Designing a minibinder against antibiotic biosynthesis monooxygenase

The target is antibiotic biosynthesis monooxygenase from Clostridiaceae bacterium.

Target sequence: MKTIIADFKVMPNKLEQFLSLAKELHSKTLTEEGNVSYIFCKKPDSTYDFAFFEVWHDDLAIEKHNRSEHFTRLIPQMVELCEGEPIVQMYEVYNFEAD

Starting binder sequence: SPAREPSLEEFLERLARFLEQLFEIEAGMVRERGGAGQVEAVRRLYRAIYEDSRAYLERLAEEERRRAQQ

Here is the predicted structure of the unmutated complex.
């Protein structure tokens, strides 16, 4: 299982547009079979800093997501509304019982 | 103060840097499963996303210039 955190810093004058796109991306991503969790969060001390906290079944689920119609259509538009490029980090779920 | 709107070039640079992050993540996953020969297909995916966005935005900018000249 893989975890992704995608961070977005939204331009203040573009917040409404960004949230509309993020809502559609969220709704469509939840329909993907390989998606375990897809949570959209705001930093508590910022109006314009957001992240998706994502859990995917496996690497192939992530690859399918990145090729999806909703991802390829919506993500470039969301990047346009940010003050810099979004930052993406991937993690594997650690299994403490594998010792 | 309000953020300035990025120029077309600034936006395209941001998009390219973001897509490179996605490419590096996916290429790493492909290599880990012994699929090094598939890395070029991953590169082509992200290049296509970039070029589609670039073509669309360049077309919009040209249309705006035409309207401003009327």
């Amino acid at each position: 299982m893989k975890t992704i955190i995608a961070d977005f810093k939204v331009m203040p004058n573009k917040l409404e547009q960004f949230l509309s796109l993020a809502k559609e991306l969220h709704s469509k991503t939840l329909t993907e079979e390989g998606n375990v969790s897809y949570i959209f969060c705001k930093k508590p001390d910022s109006t314009y800093d957001f992240a998706f906290f994502e859990v995917w079944h496996d690497d192939l689920a992530i690859e399918k997501h990145n090729r999806s119609e909703h991802f390829t259509r919506l993500i470039p538009q969301m990047v346009e509304l940010c003050e810099g490029e979004p930052i993406v980090q991937m993690y594997e779920v650690y299994n403490f019982e594998a010792d | 103060s309000p953020a300035r709107e990025p120029s077309l070039e600034e936006f395209l640079e941001r998009l390219a840097r973001f897509l490179e992050q996605l490419f590096e993540i996916e290429a790493g996953m492909v290599r880990e499963r012994g699929g090094a020969g598939q890395v070029e297909a991953v590169r082509r995916l992200y290049r296509a996303i970039y070029e589609d966005s670039r073509a669309y935005l360049e077309r919009l900018a040209e249309e705006e210039r035409r309207r401003a000249q009327q």

All structures and outcomes here are computed by a prediction model rather than measured, so real binding may differ.

Design 1. Problem: The starting binder is the current lead. Its Leu60, in helix 2, has no steady contact with the target. What does p.Leu60Gln do? Solution: Predicted affinity is much lower, and the model cannot place the binder reliably. The contacts do not explain this, though leucine may support the binder's own fold better than polar glutamine. Leu60 stays.

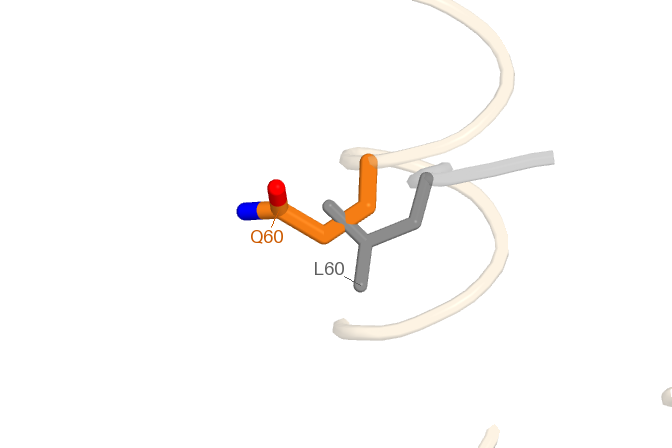
The binder's p.Leu60Gln, with the old side chain gray and the new one orange; target residues, blue in these close-ups, are too distant to appear here. Here and below, any dashes link polar atoms that lie close in one sampled model; the text counts only contacts that most of the models share.

Design 2. Problem: In helix 1, the binder's Arg33 forms a salt bridge with target Glu63. How does p.Arg33Tyr fare? Solution: This design is a far poorer predicted binder, with no dependable docking position. Neutral tyrosine cannot form a salt bridge, so this acidic part of the target probably favors a positive partner. Arg33 is kept.

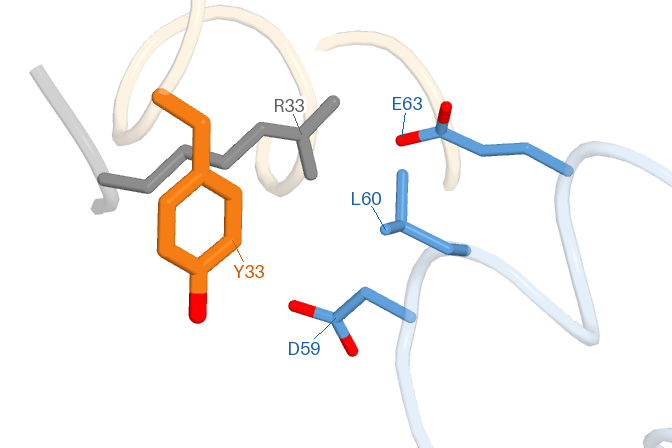
The binder's p.Arg33Tyr beside target Asp59, Leu60 and Glu63.

Design 3. Problem: Arg17, in binder helix 1, lies against Glu85 in a target loop and pairs with its charge. What follows from p.Arg17Gln? Solution: The binder is predicted to bind more weakly, and its placement becomes uncertain. Glutamine can form hydrogen bonds but is shorter and uncharged, so the missing salt bridge is the likely cost. The current lead stands.

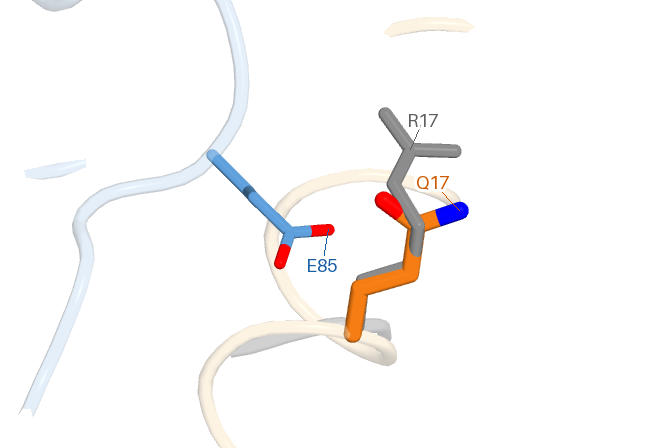
The binder's p.Arg17Gln near target Glu85.

Design 4. Problem: The binder's Val30, in helix 1, only grazes target Glu63. What is the effect of p.Val30Met? Solution: The replacement is predicted to destabilize the complex greatly, and no trustworthy arrangement emerges. So faint a contact does not account for so large a loss, and the cause remains unclear. Val30 is retained.

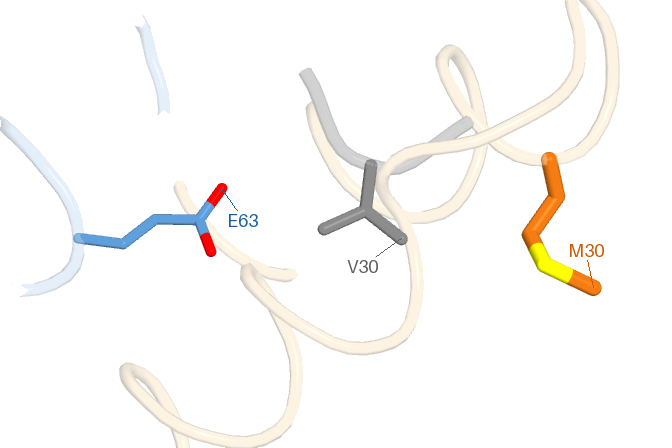
The binder's p.Val30Met near target Glu63, overlaid on the earlier design's pose.

Design 5. Problem: From helix 1, binder Arg14 hydrogen-bonds to the backbone of target Cys82 and Glu83 and rests along Glu83, Gly84 and Glu85. What happens with p.Arg14Tyr? Solution: Predicted affinity is far lower, with the binding geometry unresolved. Arginine's flexible chain and hydrogen-bond donors suit backbone carbonyls in an acidic loop, a fit that a rigid ring probably cannot reproduce. Arg14 remains.

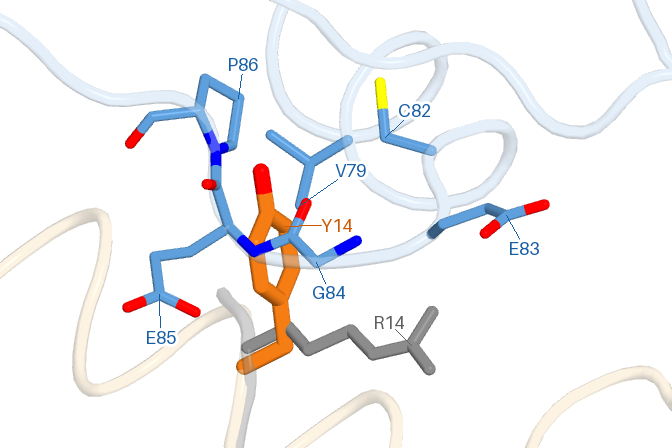
The binder's p.Arg14Tyr, overlaid on the earlier pose, with target Val79 and Cys82 through Pro86.

Design 6. Problem: Binder Gln21, in helix 1, hydrogen-bonds to the backbone of target Pro86 and Val88, where a loop runs into a strand. What does p.Gln21Asn change? Solution: This is a poorer predicted binder, and the model is unsure where it sits. Asparagine has the same amide on a chain one carbon shorter, which suggests that reach matters here. Gln21 stays.

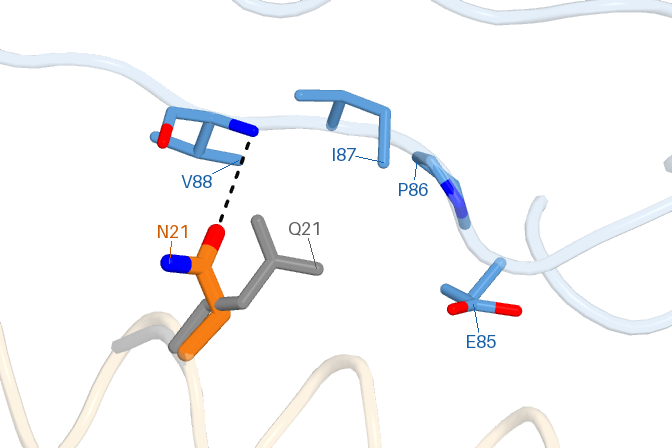
The binder's p.Gln21Asn alongside target Glu85, Pro86, Ile87 and Val88.

Design 7. Problem: Arg17 of binder helix 1 still forms its salt bridge with target Glu85. How does p.Arg17Gly compare with the current lead? Solution: It is predicted to bind more weakly, without a well-defined position on the target. Glycine may loosen the helix, but glutamine also lowers predicted affinity, so the loss of the charge pair is the simpler explanation. Arg17 is kept.

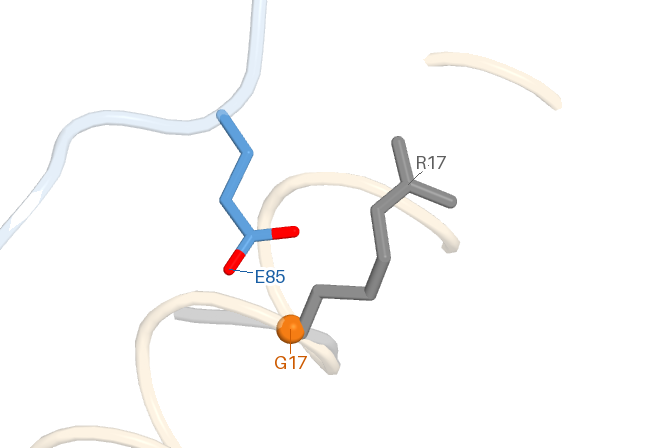
The binder's p.Arg17Gly opposite target Glu85.

Design 8. Problem: In helix 2, the binder's Leu57 makes only a glancing contact with target Glu80. What comes of p.Leu57Tyr? Solution: Predicted affinity is higher. Tyr57 now rests against Glu80, in a target helix. The longer side chain probably spans a gap that leucine leaves open, and its ring and hydroxyl suit a partly polar surface. This design becomes the current lead.

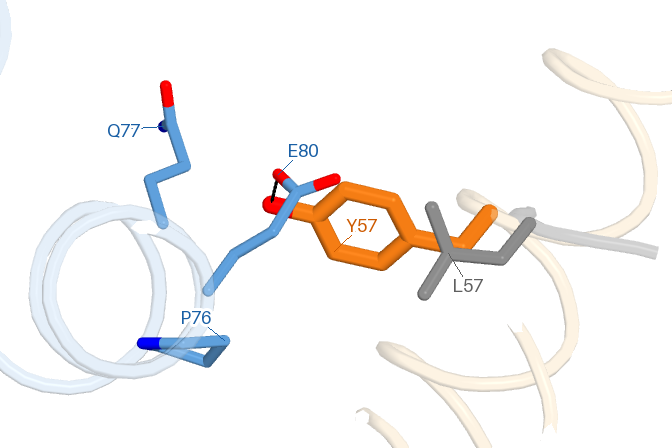
The binder's p.Leu57Tyr with target Pro76, Gln77 and Glu80.

Design 9. Problem: Binder Phe11, in helix 1, sits against target Pro76, Val79 and Glu80. What is the result of p.Phe11Lys? Solution: The binder is predicted to bind much more tightly. Lys11 gives up Pro76 and Val79 but stays against Glu80 and forms a salt bridge with it. Elsewhere, binder Tyr57 gains hydrogen bonds to the backbone of target Pro76 and Glu80, binder Tyr56 meets target Gln77, and binder Leu15 loses contact with target Val79. Lysine likely complements the acid better, and removing the ring may let helix 2 settle closer. The current lead now carries Lys11 and Tyr57.

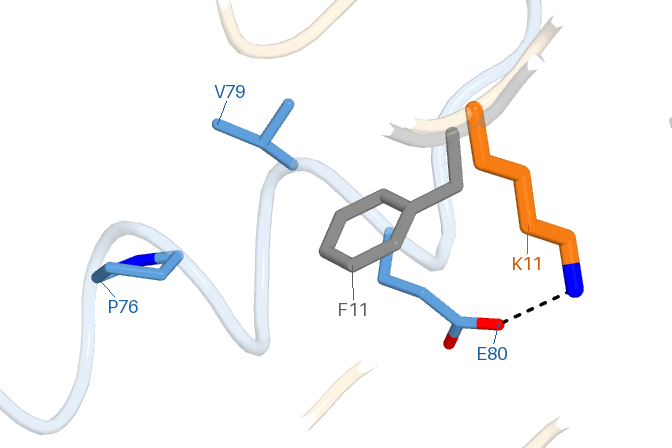
The binder's p.Phe11Lys with target Pro76, Val79 and Glu80.

Design 10. Problem: Phe18, midway along binder helix 1, covers target Ile75, Val79, Pro86 and Val88. How does the complex respond to p.Phe18Pro? Solution: The replacement is predicted to be very harmful, leaving no credible docked structure. Proline removes a large ring from a hydrophobic patch and also tends to break helices. Either effect could be responsible. Phe18 stays.

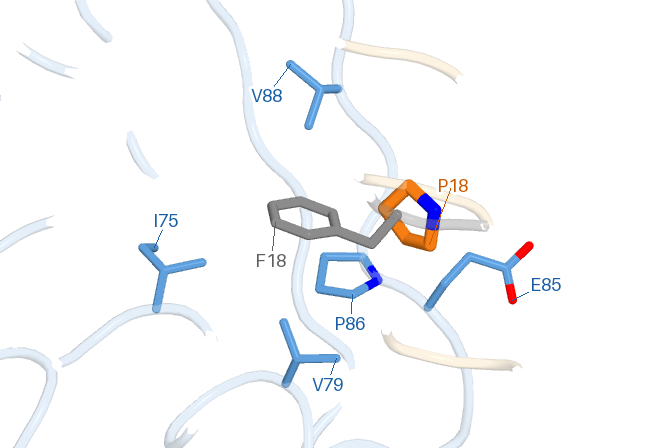
The binder's p.Phe18Pro, overlaid on the earlier pose, among target Ile75, Val79, Pro86 and Val88.

Design 11. Problem: The binder's Tyr56, in helix 2, leans on target Gln77. What does p.Tyr56Met do? Solution: Predicted affinity is about the same. Met56 touches Pro76 as well as Gln77, and binder Arg14 picks up contact with target Glu83. A sizeable uncharged side chain seems sufficient here, with or without a ring. The current lead keeps Tyr56.

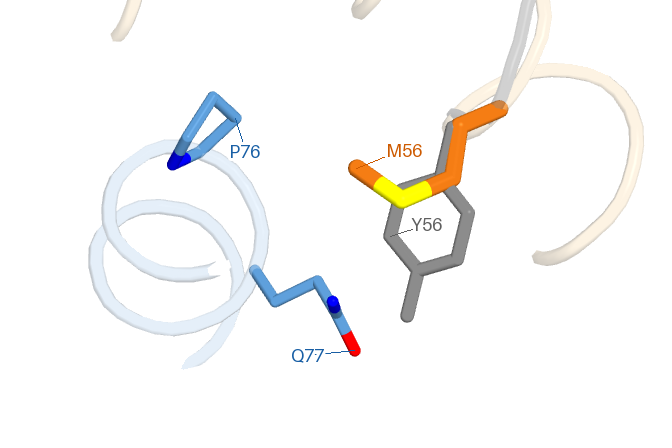
The binder's p.Tyr56Met beside target Pro76 and Gln77.

Design 12. Problem: With binder Tyr56 still against target Gln77, what is the effect of p.Tyr56Lys? Solution: This design is predicted to bind far more weakly, and the model finds no convincing placement. Methionine is similarly long and flexible yet tolerated, so the positive charge is the likely trouble, perhaps because target Arg73 is nearby. Tyr56 is retained.

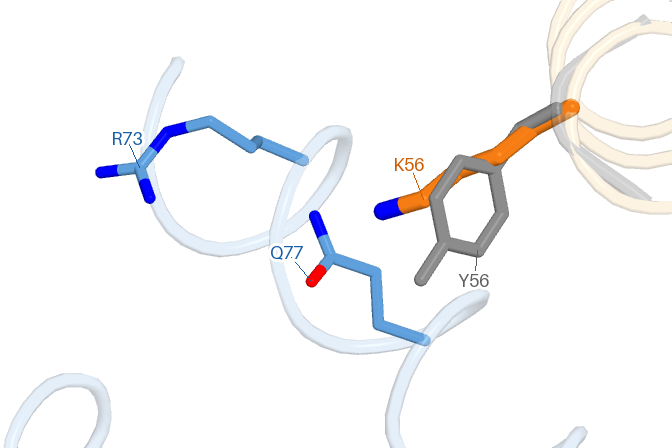
The binder's p.Tyr56Lys, overlaid on the earlier pose, near target Arg73 and Gln77.

Design 13. Problem: Binder Glu26, in helix 1, forms a salt bridge with target Arg67 but also lies against the like-charged target Glu63. How does p.Glu26Gln fare? Solution: It is predicted to destabilize the complex substantially. Gln26 still touches Glu63 and makes a hydrogen bond to target Asn66, but the bridge to Arg67 is gone. That attraction apparently outweighs both the new bond and the relief from repulsion. Glu26 remains.

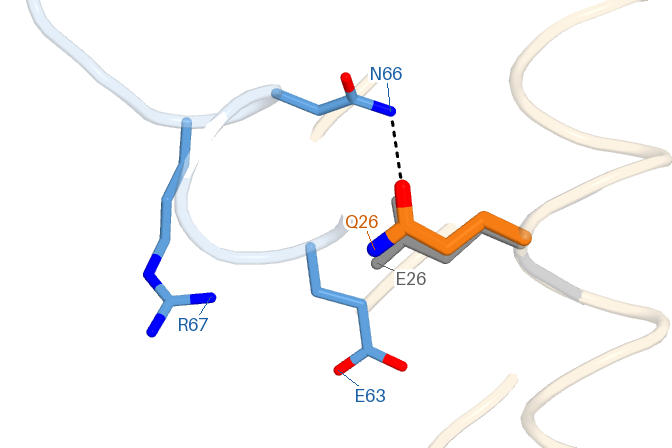
The binder's p.Glu26Gln with target Glu63, Asn66 and Arg67.

Design 14. Problem: Leu15, in binder helix 1, contacts target Pro76. What follows from p.Leu15Asn? Solution: The result is a much poorer predicted binder whose position is in doubt. A short polar amide is probably a bad match for proline's nonpolar ring, and asparagine also favors helices less than leucine does. The current lead is unchanged.

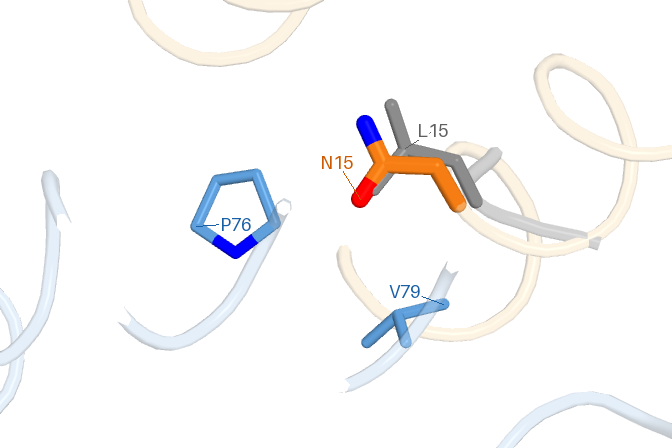
The binder's p.Leu15Asn near target Pro76 and Val79.

Design 15. Problem: Toward the end of helix 2, binder Glu64 makes no lasting contact with the target. What happens with p.Glu64Arg? Solution: The replacement is predicted to be helpful. Arg64 forms a salt bridge with target Glu80, although it also approaches the like-charged target Lys14. Binder Tyr57 gains contact with target Pro76, and binder Arg14 with target Glu83. Attraction to Glu80 seems to exceed the repulsion. Arg64 joins Lys11 and Tyr57 in the current lead.

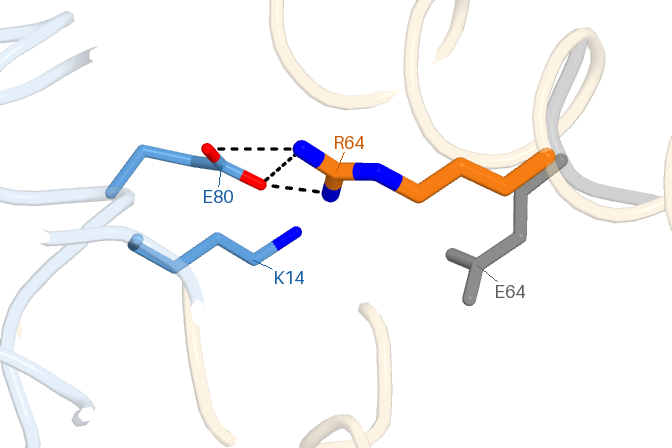
The binder's p.Glu64Arg with target Lys14 and Glu80.

Design 16. Problem: The binder's Ile25, in helix 1, lies on Val88 and Met90 of a target strand. What does p.Ile25Met change? Solution: It is predicted to be harmless, with no clear gain. Met25 keeps Met90 and trades Val88 for target Ile4. One hydrophobic contact appears to stand in for another, suggesting some freedom in shape. Ile25 stays.

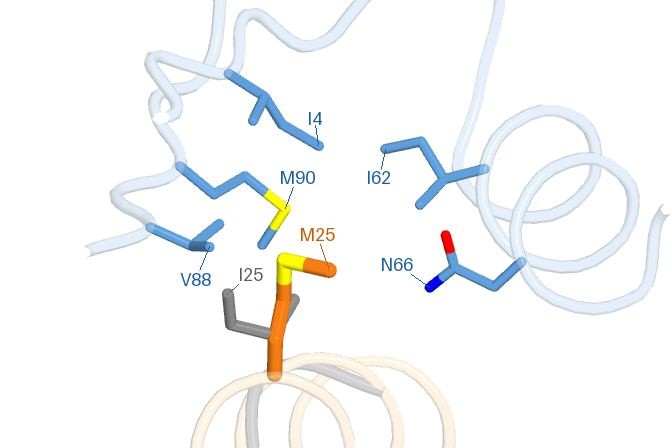
The binder's p.Ile25Met among target Ile4, Ile62, Asn66, Val88 and Met90.

Design 17. Problem: Lys11, in binder helix 1, rests against target Glu80 and pairs with its charge. Now that binder Arg64 does so too, what comes of p.Lys11Phe? Solution: Predicted affinity is much lower, and the docking becomes unreliable. Arg64 apparently cannot compensate. As in design 9, the lost salt bridge, crowding by the ring, or both may explain the preference for lysine. Lys11 is kept.

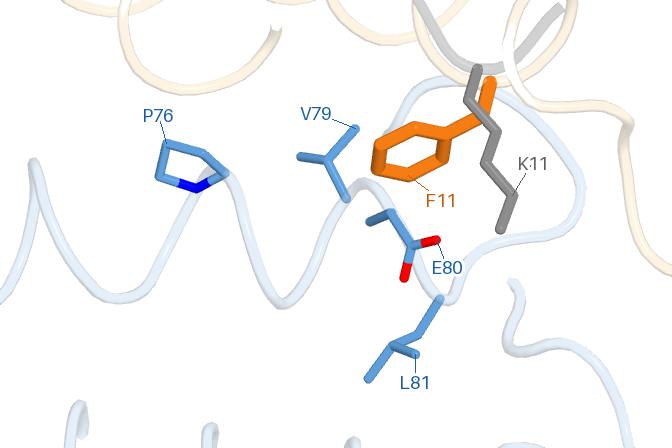
The binder's p.Lys11Phe, overlaid on the earlier pose, with target Pro76, Val79, Glu80 and Leu81.

Design 18. Problem: Binder Arg54, in helix 2, has no consistent partner on the target. How does p.Arg54Lys compare with the current lead? Solution: The two are predicted to bind about equally well. Lys54 also stays clear of the target, while binder Met29 gains contact with target Glu63. Keeping the same charge away from the interface probably disturbs little. Arg54 remains.

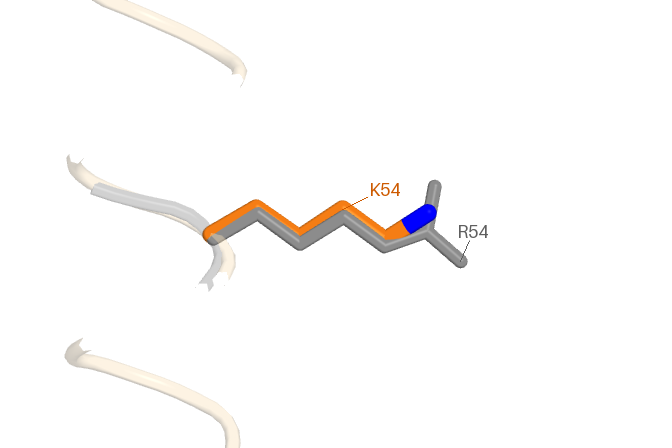
The binder's p.Arg54Lys, with no target residue close enough to be drawn.

Design 19. Problem: Val30, in binder helix 1, just brushes target Glu63. What is the result of p.Val30Leu? Solution: Predicted affinity is essentially unchanged, and Leu30 touches Glu63 just as lightly. Binder Glu26 gains a hydrogen bond to target Asn66, Met29 a contact with target Glu63, and Arg33 a salt bridge with target Asp59, all without a net predicted benefit. Leucine's tolerance suggests that size alone does not explain the methionine result, although that was on an earlier lead. Val30 stays.

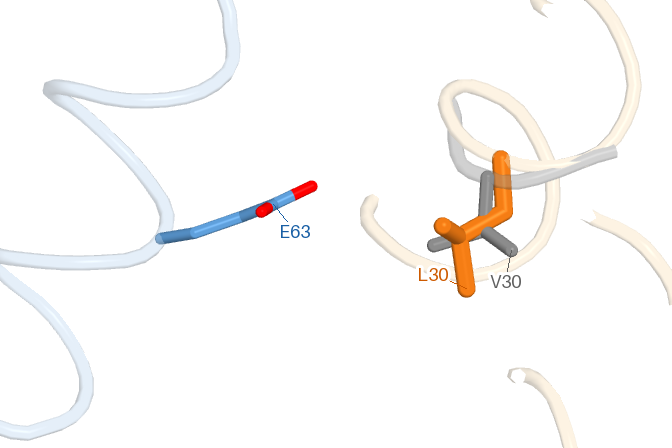
The binder's p.Val30Leu near target Glu63.

The best overall is design 15, which carries p.Phe11Lys/p.Leu57Tyr/p.Glu64Arg. It is predicted to bind far more tightly than the starting binder, and its interface is modelled with confidence.

Final binder sequence: SPAREPSLEEKLERLARFLEQLFEIEAGMVRERGGAGQVEAVRRLYRAIYEDSRAYYERLAEERRRRAQQ

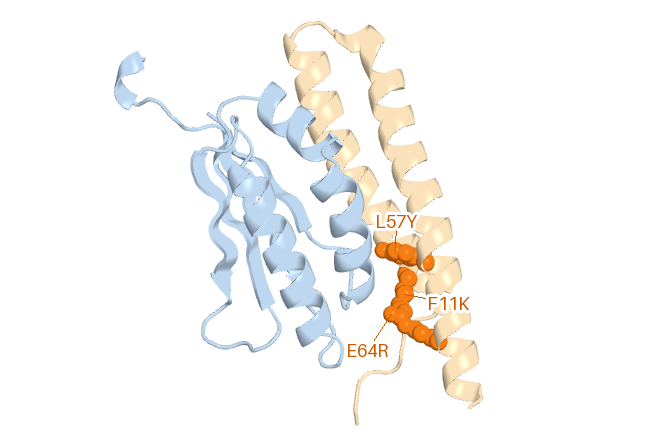
The whole final complex, with the target pale blue, the binder pale orange and the side chains changed by p.Phe11Lys/p.Leu57Tyr/p.Glu64Arg as orange spheres.

The predictions favor a binder that lays hydrophobic side chains over the target's nonpolar patch and matches the charges around it. In helix 1, Phe18 covers target Ile75, Val79, Pro86 and Val88, Leu15 meets target Pro76, and isoleucine or methionine at position 25 meets target Met90. Binder Leu22 and Met29 extend this surface, though neither is tested.

All the predicted gains gather around target Glu80, which favors Lys11 and Arg64 as charge partners and Tyr57 for packing and backbone hydrogen bonds. The target's loop and strand from Cys82 to Val88 favor long polar side chains: Arg14 and Gln21 for the backbone, and Arg17 for Glu85. Farther along, binder Glu26 pairs with target Arg67 and binder Arg33 with target Glu63. Opposite target Gln77, position 56 accepts uncharged tyrosine or methionine.

The predictions argue against neutralizing these salt bridges, shortening Gln21, or giving the binder tyrosine at 14, asparagine at 15, proline at 18 or lysine at 56. They also disfavor methionine at 30 and glutamine at 60, so a position with little target contact cannot be assumed free to change.